Minibinder variants against molybdopterin-binding protein

The target is molybdopterin-binding protein.

Target sequence: MHNIKYLVILLLFFTVMANAQESRQFTIEGKVKRPLTITLNNLSAYKPVNLDSVTIFNHLMQRKGSIRNIKGVLLKDILAKVEIEAASPKTLSEYYLIFTATDNYKVVYSWNEIFNSPTGNQLMVLSSYDTEPAKAEKGNIAIVTPSDFATGRRFVKGLSKISILQVN

Starting binder sequence: QLSKAERFRRIRMMMQQQRQQYAQRNGGKGNNQEFLRILQKFVGSETKKEYRKYFKEFKKKFATDAKVADKSFKEFLQ

Computed backbone of the complex, before any changes:
Amino acid sequence: MHNIKYLVILLLFFTVMANAQESRQFTIEGKVKRPLTITLNNLSAYKPVNLDSVTIFNHLMQRKGSIRNIKGVLLKDILAKVEIEAASPKTLSEYYLIFTATDNYKVVYSWNEIFNSPTGNQLMVLSSYDTEPAKAEKGNIAIVTPSDFATGRRFVKGLSKISILQVN
Amino acid sequence: QLSKAERFRRIRMMMQQQRQQYAQRNGGKGNNQEFLRILQKFVGSETKKEYRKYFKEFKKKFATDAKVADKSFKEFLQ
Repeated sequence: MHNIKYLVILLLFFTVMANAQESRQFTIEGKVKRPLTITLNNLSAYKPVNLDSVTIFNHLMQRKGSIRNIKGVLLKDILAKVEIEAASPKTLSEYYLIFTATDNYKVVYSWNEIFNSPTGNQLMVLSSYDTEPAKAEKGNIAIVTPSDFATGRRFVKGLSKISILQVN
Repeated sequence: QLSKAERFRRIRMMMQQQRQQYAQRNGGKGNNQEFLRILQKFVGSETKKEYRKYFKEFKKKFATDAKVADKSFKEFLQ
């Protein structure tokens, strides 16, 4: 009986550990044959892309800060290993991807933007970066598209999920 | 007279177009990481000296039409 408070403490500790791991990985799901989980460590298996900095602009083109010492990979290299469920290759033009952060922030890319435009050569999944000004980190994995005009619009911090969907 | 945002859009479009032409001339190979580096240094610049420095690097490594590049950069600085 006097062990109930230790059981509660253990359960709380267990919950905190689970949440910390979720902030260090994301899932790829939806119209895919096999859903995937990509961990921070898994990102080292892809061709590295490093940048000194990316300036963060808001929708008014005001500088809001920068990220620096950027390490990541191209999203298209990750998705090249994903088997998308499609009736035929030409139907992929109807596909889009929703990127969801741990705080439920969402952005959208189309399949065409990733695989059939220059954006695909710049859309990165980040494994590490520093912020300027420095901020409390809410997750390690992020999305950035350096070629965006308003780079902040699709700067997804704490990536949790990529959902692959088809237009109705 | 063009806004600062529109001048940025136009020069970014020109840089991307010539980068694509550069890749075509080199058998589909582009130095993607070097282009990304130069682009981000240029966009992140805060002085005319910095803009000139990184635009010169872009021209040296990626420009396929120096006259178009120079015209676009002159317009950007106005």

All structures and binding outcomes here are computed predictions, and none comes from an experiment.

Variant 1. Phe35Leu, Leu36Tyr and Gln40Arg, all in binder helix 2, together score below the starting design, which remains the baseline. In that design, Leu36 packs against target Leu51 and Gln122, and Gln40 lies against target Val54 and Pro146, hydrogen bonding to the proline's backbone. Phe35 only grazes target Gln122. The variant has no reliable bound model. Larger side chains at 36 and 40 may crowd the interface, but the three effects cannot be separated.

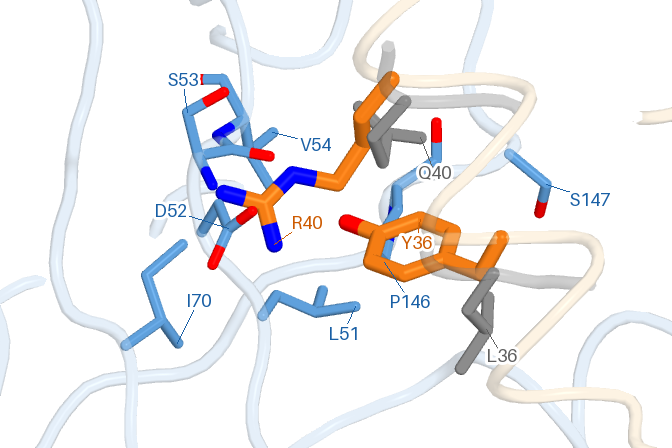
Leu36Tyr and Gln40Arg, laid onto the baseline pose near target Leu51, Val54 and Pro146, with old side chains in gray, new ones in orange and target residues in blue. Here and below, any dashes link polar atoms that lie close in one sampled model; the description keeps to bonds found in a majority of the models.

Variant 2. Gln16Thr in helix 1, with Leu39Arg and Lys41Tyr in helix 2, is computed to be unfavorable. The baseline's Gln16 packs against target Pro118 and hydrogen bonds to Gln122, a residue that binder Leu39 just brushes. Lys41 forms a salt bridge with target Asp52. Threonine has less reach than glutamine and tyrosine has no positive charge, so both polar links are plausibly at risk, though the variant's placement is too uncertain to check. The changes are dropped.

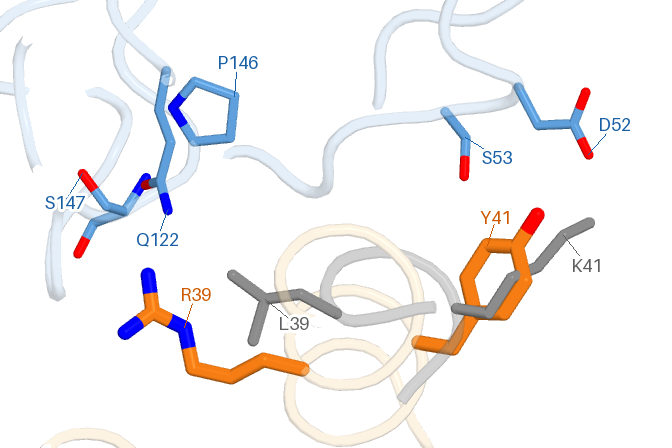
Leu39Arg and Lys41Tyr, with target Asp52, Gln122 and Pro146.

Variant 3. Phe8Leu, Gln33Met and Tyr51Lys, in helices 1, 2 and 3 respectively, score above the baseline. Where Gln33 only skims target Pro48, Val49 and Asn50, Met33 packs against Val49 and Leu51, a sensible match between a flexible nonpolar side chain and an aliphatic strand surface. Leu8 makes a faint new contact with target Phe57, while binder position 51 gives up a faint one with target Arg63. Elsewhere, Leu36 picks up target Pro146, and the backbone of binder Ser45 loses its hydrogen bond to Arg63. Met33 is a likely contributor, although it is not tested alone. All three changes enter the baseline.

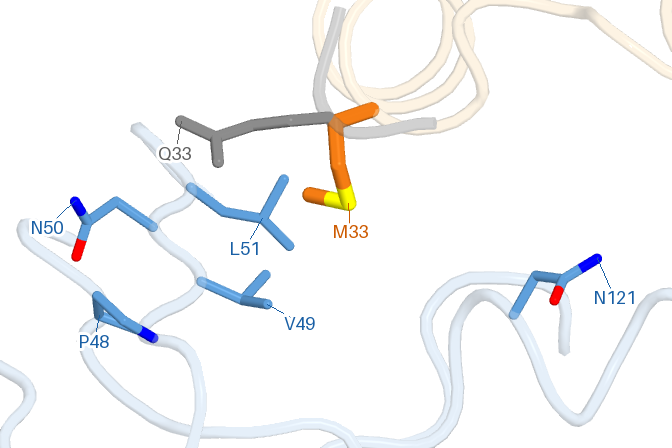
Gln33Met, with target Pro48, Val49, Asn50 and Leu51.

Variant 4. Lys71Ala, in helix 4, is predicted to be harmless, with no real gain. Neither side chain holds a steady contact with the target, so the lost charge has no evident role at the interface. The baseline keeps Lys71.

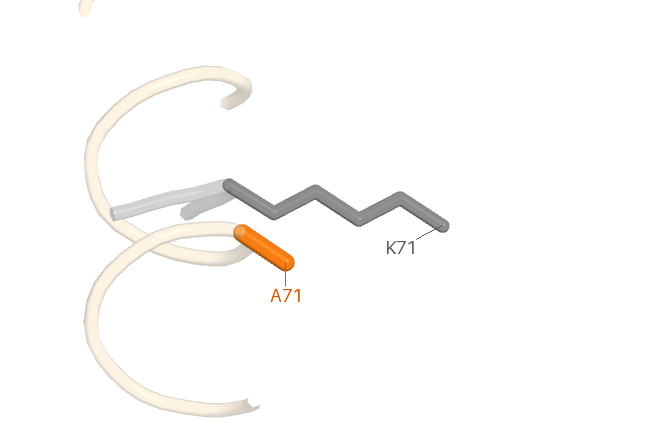
Lys71Ala, with no target residue close enough to draw.

Variant 5. Leu36Ile is predicted to be tolerated, scoring about level with the baseline. Isoleucine meets the same target residues as leucine: Leu51, Gln122 and Pro146. Nearby, binder Met33 gains contact with Gln122 and Gln40 gains a hydrogen bond to the backbone of target Thr55, without a net benefit. This helix 2 site appears to accept either branching pattern at the same volume. Leu36 stays.

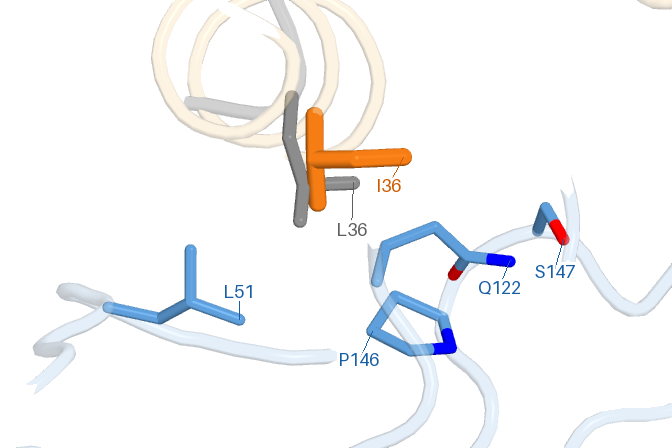
Leu36Ile, with target Leu51, Gln122, Pro146 and Ser147.

Variant 6. The combination of Arg12Met and Arg19His in helix 1 with Val43Ile in helix 2 is predicted to be advantageous. Arg12 hydrogen bonds to the backbone of target Pro146 and Asp148 and packs against Phe149; Met12 keeps only the packing. Ile43 meets target Phe57 as valine does, with an extra carbon, and position 19 has no steady target contact either way. Binder Leu8 now packs against Phe57, Lys41 packs against target Asp52, and Gln40 bonds to the backbone of target Thr55. Better nonpolar cover of the two target phenylalanines may outweigh the lost hydrogen bonds. The three changes are carried forward together.

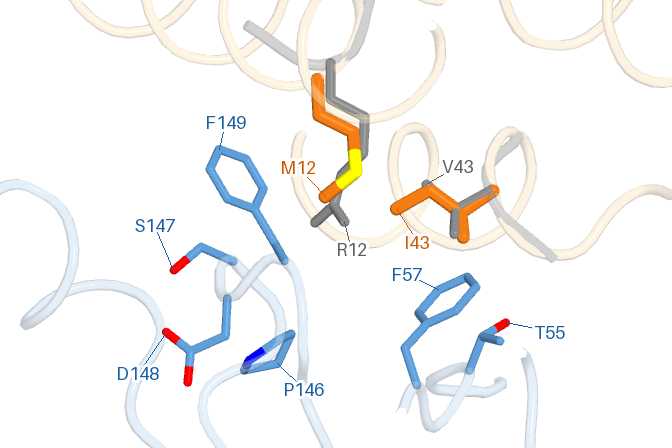
Arg12Met and Val43Ile, with target Phe57, Pro146, Asp148 and Phe149.

Variant 7. On its own, Leu36Phe is predicted to be severely damaging. Leu36 sits against target Gln122 and Pro146 in the baseline, and with phenylalanine there the binder no longer docks with confidence. Since isoleucine is tolerated, the likely problem is the size and rigidity of the ring. That reading also fits the tyrosine in variant 1. Leu36 is retained.

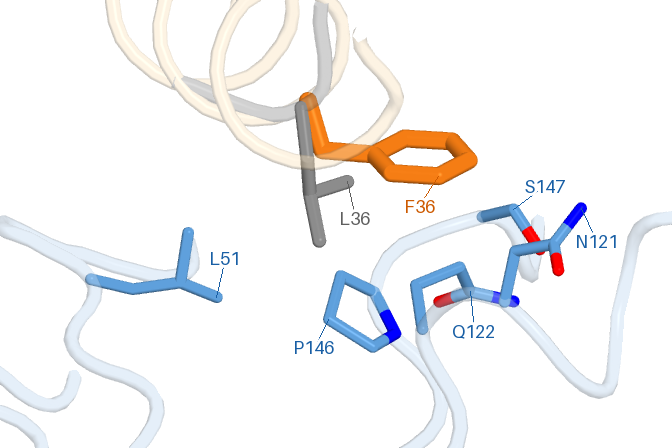
Leu36Phe, with target Leu51, Gln122 and Pro146.

Variant 8. Met13Pro in helix 1, with Leu36Lys and Gln40Met in helix 2, scores far below the baseline and is discarded. No dependable pose emerges, and each change carries a plausible cost. Proline can disrupt the helix where Met13 packs against target Phe149. Lysine brings a charge into the space Leu36 fills by target Gln122 and Pro146. Methionine lacks the amide through which Gln40 bonds to the backbone of target Thr55 and Pro146.

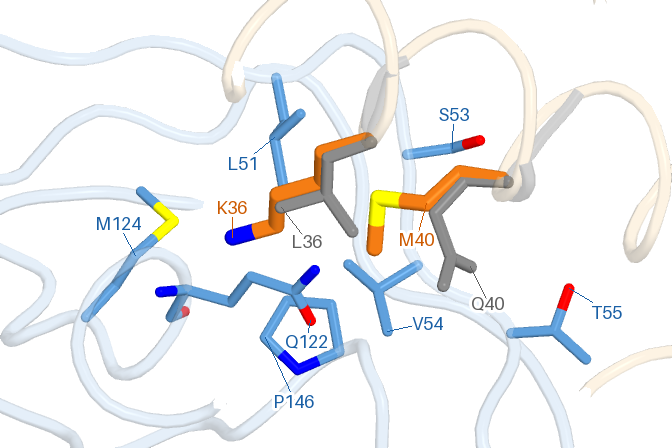
Gln40Met and Leu36Lys, laid onto the baseline pose near target Leu51, Thr55, Gln122 and Pro146.

Variant 9. Ala5Ser in helix 1, with Lys41Phe and Ile43Gln in helix 2, is computed to be strongly unfavorable. Ser5 keeps alanine's contact with target Met61. Phe41 still rests on target Asp52, but the salt bridge is gone. Gln43 stays against target Phe57 and adds a hydrogen bond to the backbone of Phe149. Binder Arg37 gains contact with Asp52, and the backbones of Gly44 and Ser45 bond to target Arg63, while Leu8 loses Phe57 and Gln40 loses its bond to Thr55. The new hydrogen bonds apparently cannot make up for the lost charge pair and nonpolar packing. None of the changes is kept.

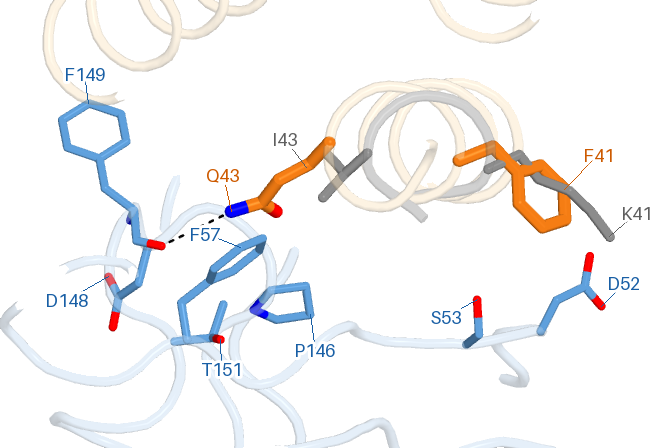
Ile43Gln and Lys41Phe, with target Asp52, Phe57 and Phe149.

Variant 10. Together, Arg9Val in helix 1 and Asn32Gln and Gln40Phe in helix 2 are predicted to be very harmful, and the baseline stands. Arg9 normally packs against target Phe149, and Asn32 against target Asn121. Valine offers much less reach than arginine, and phenylalanine cannot supply Gln40's hydrogen bonds to the target backbone. With no trustworthy model of the complex, these remain possible causes only.

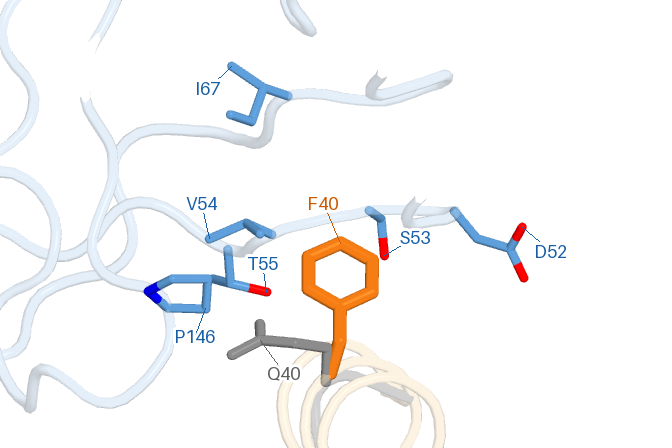
Gln40Phe, laid onto the baseline pose near target Ser53, Val54, Thr55 and Pro146.

Variant 11. Arg9Tyr alone scores far below the baseline. The arginine's packing against target Phe149 gives way to an uncertain pose for the whole binder. An aromatic neighbor on the target is thus no guarantee that an aromatic side chain will suit this helix 1 position. Arginine's length, flexibility or positive charge, which can interact well with a ring face, may be what matters. Arg9 stays.

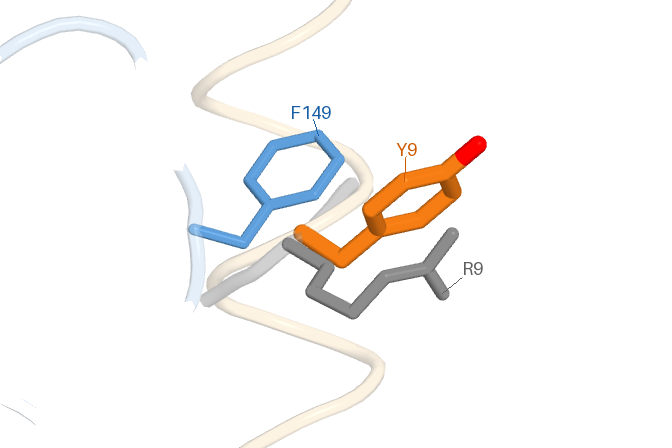
Arg9Tyr, with target Phe149.

Variant 12. For Phe58Tyr, in helix 3, the computed effect is neutral. Neither ring has a steady target contact. Binder Lys41 loses its packing against target Asp52, with no evident cost. The added hydroxyl is not carried forward.

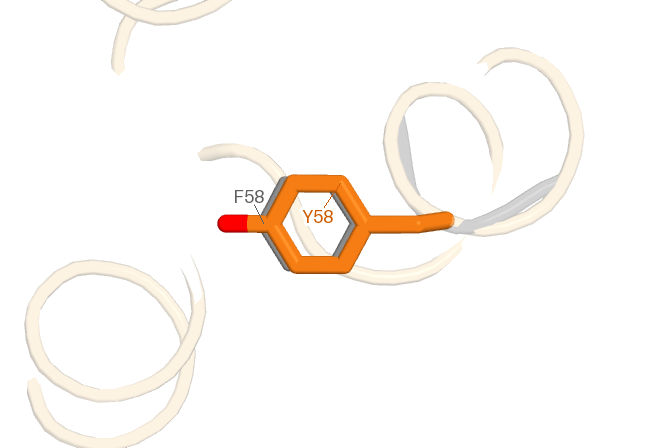
Phe58Tyr, with no target residue within drawing range.

Variant 13. Asn32Asp, in helix 2, is predicted to be helpful. Asn32 packs against target Asn121, whereas Asp32 packs against both Asn121 and Gln122 and hydrogen bonds to Gln122. Binder Leu36 also gains contact with target Ser147. Aspartate has nearly the same shape as asparagine, but its carboxylate is a stronger hydrogen bond acceptor, which probably suits the amides on this target helix. The gain belongs to this single change, and Asp32 joins the baseline.

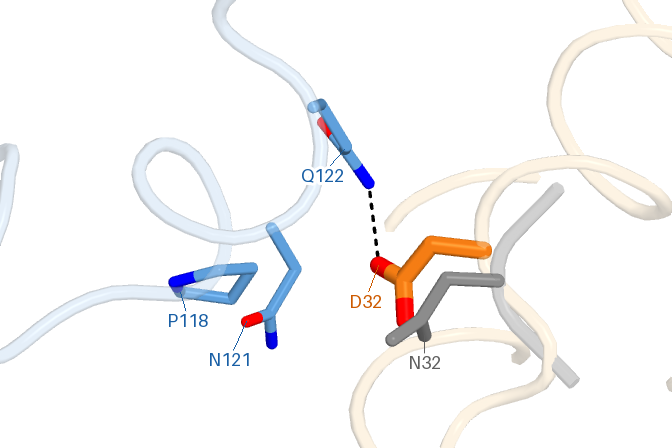
Asn32Asp, with target Pro118, Asn121 and Gln122.

Variant 14. Arg25Gln in helix 1, with Leu39Gln and Lys41Pro in helix 2, is predicted to be highly damaging and is set aside. Arg25 has no steady target contact, and Leu39 only lightly touches target Pro146 and Ser147. Lys41Pro is the natural suspect, because it removes the salt bridge with target Asp52 and puts proline into a binding helix. The variant yields no convincing pose to confirm this.

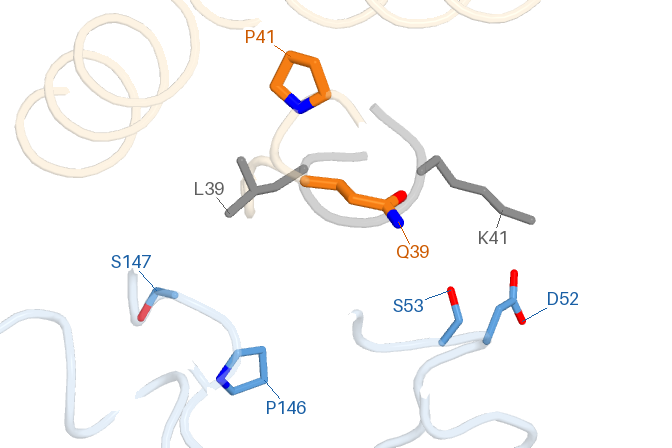
Leu39Gln and Lys41Pro, laid onto the baseline pose near target Asp52, Pro146 and Ser147.

Variant 15. With Arg9Met and Met13Ile in helix 1 and Asp32Gln in helix 2, the binder scores far below the baseline. Met9 preserves arginine's packing against target Met61 and Phe149, and Ile13 still meets Phe149. Gln32 keeps target Asn121 but loses both the packing and the hydrogen bond with Gln122, and binder Leu36 loses target Ser147. This undoes the contacts gained in variant 13, yet may not explain so large a fall. Losing the charge at position 9 could also contribute, which would fit the results with valine and tyrosine. The baseline is unchanged.

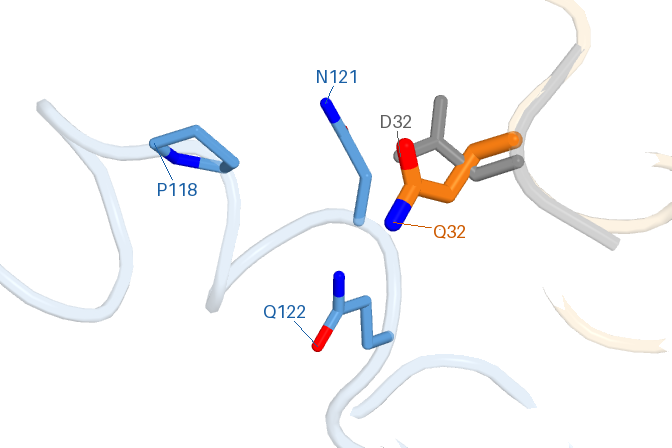
Asp32Gln, with target Pro118, Asn121 and Gln122.

Variant 16. Lys4Glu and Arg25Gln in helix 1, plus Asn31Gly in the loop before helix 2, are predicted to be tolerated, with no improvement. None of these positions holds a steady target contact before or after. Binder Leu36 loses contact with target Leu51, and Gln40 with target Ser53, at no apparent cost. The result suggests that Arg25Gln is not the main problem in variant 14. The changes are not adopted.

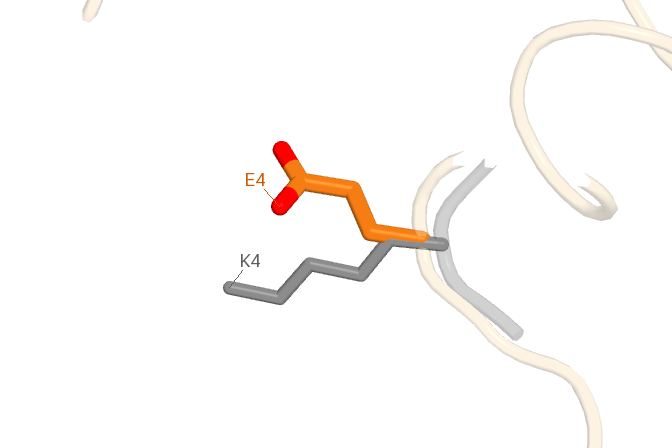
Lys4Glu, with no target residue near enough to show.

Variant 17. Leu8Met in helix 1, Gly28Val in the following loop and Phe35Gln in helix 2 are together computed to be very unfavorable. In the baseline, Leu8 packs against target Phe57, Phe35 is marginally in touch with target Gln122, and Gly28 has no steady target contact. The variant's binding mode is unresolved, and these modest contacts do little to explain why. Valine may restrict the loop, or glutamine may weaken the binder's own packing. All three are dropped.

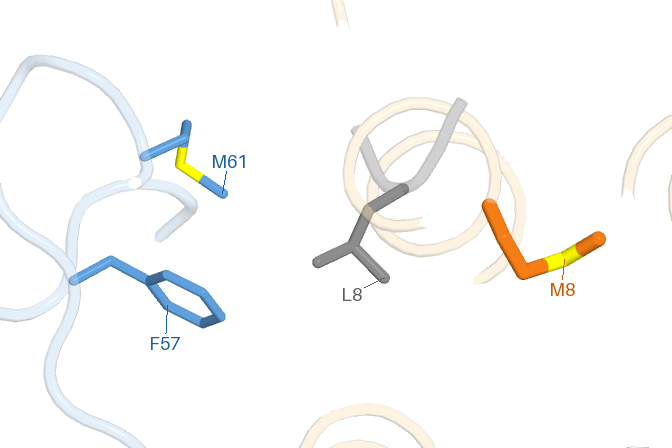
Leu8Met, laid onto the baseline pose near target Phe57 and Met61.

Variant 18. Leu77Met, in helix 4, scores about the same as the baseline. Neither side chain steadily contacts the target, and new packing between binder Leu8 and target Met61 brings no clear benefit. Leu77 is kept.

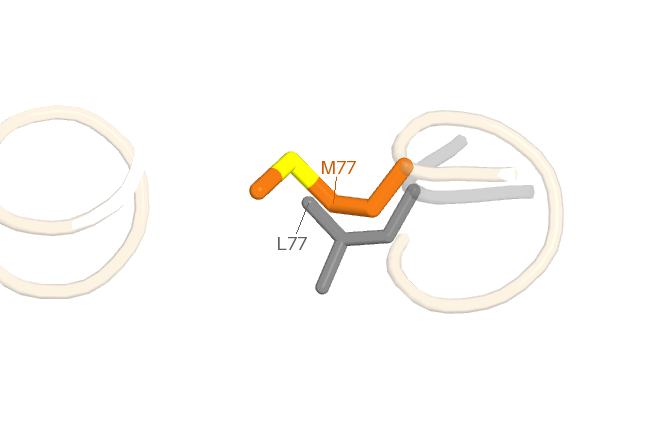
Leu77Met, with no target residue close enough to appear.

The best design is variant 13, which carries Phe8Leu, Arg12Met, Arg19His, Asn32Asp, Gln33Met, Val43Ile and Tyr51Lys. It scores far above the starting design, and its interface is predicted with confidence.

Final binder sequence: QLSKAERLRRIMMMMQQQHQQYAQRNGGKGNDMEFLRILQKFIGSETKKEKRKYFKEFKKKFATDAKVADKSFKEFLQ

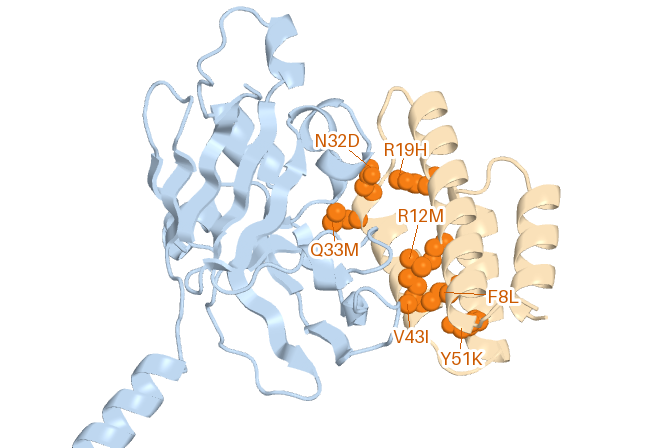
The whole final complex, with the target in pale blue, the binder in pale orange and side chains that differ from the start as orange spheres.

On helix 1, the predictions favor nonpolar cover for the target's exposed rings: Leu8 against target Phe57, and Met12 and Met13 against Phe149. Arg9 lies against target Met61 and Phe149, and every variant that replaces it fares much worse, although only tyrosine is tested alone. In the final model, binder Gln16 hydrogen bonds to the backbone of target Ser147, and Gln20 packs against target Pro118.

On helix 2, the predictions favor a short, acidic hydrogen bond acceptor at 32 for target Gln122, and leucine or isoleucine at 36, among target Leu51, Gln122, Pro146 and Ser147. Support for the other positions comes from combined changes and modelled contacts. It points to methionine at 33 for target Val49 and Met124, glutamine at 40 for the backbone of target Thr55 and Pro146, lysine at 41 for target Asp52, and isoleucine at 43 for target Thr55 and Phe57.

The clearest things to avoid are aromatic rings at binder positions 9 and 36. Proline in the binding helices, glutamine at 32, and replacements of Gln40 or Lys41 appear only in poorly scoring combinations. Binder Lys51 ends up near the like-charged target Arg63, so its presence in the best design is no evidence that it helps. Changes in helices 3 and 4 at positions 58, 71 and 77, which have no steady target contact, make little difference to predicted binding.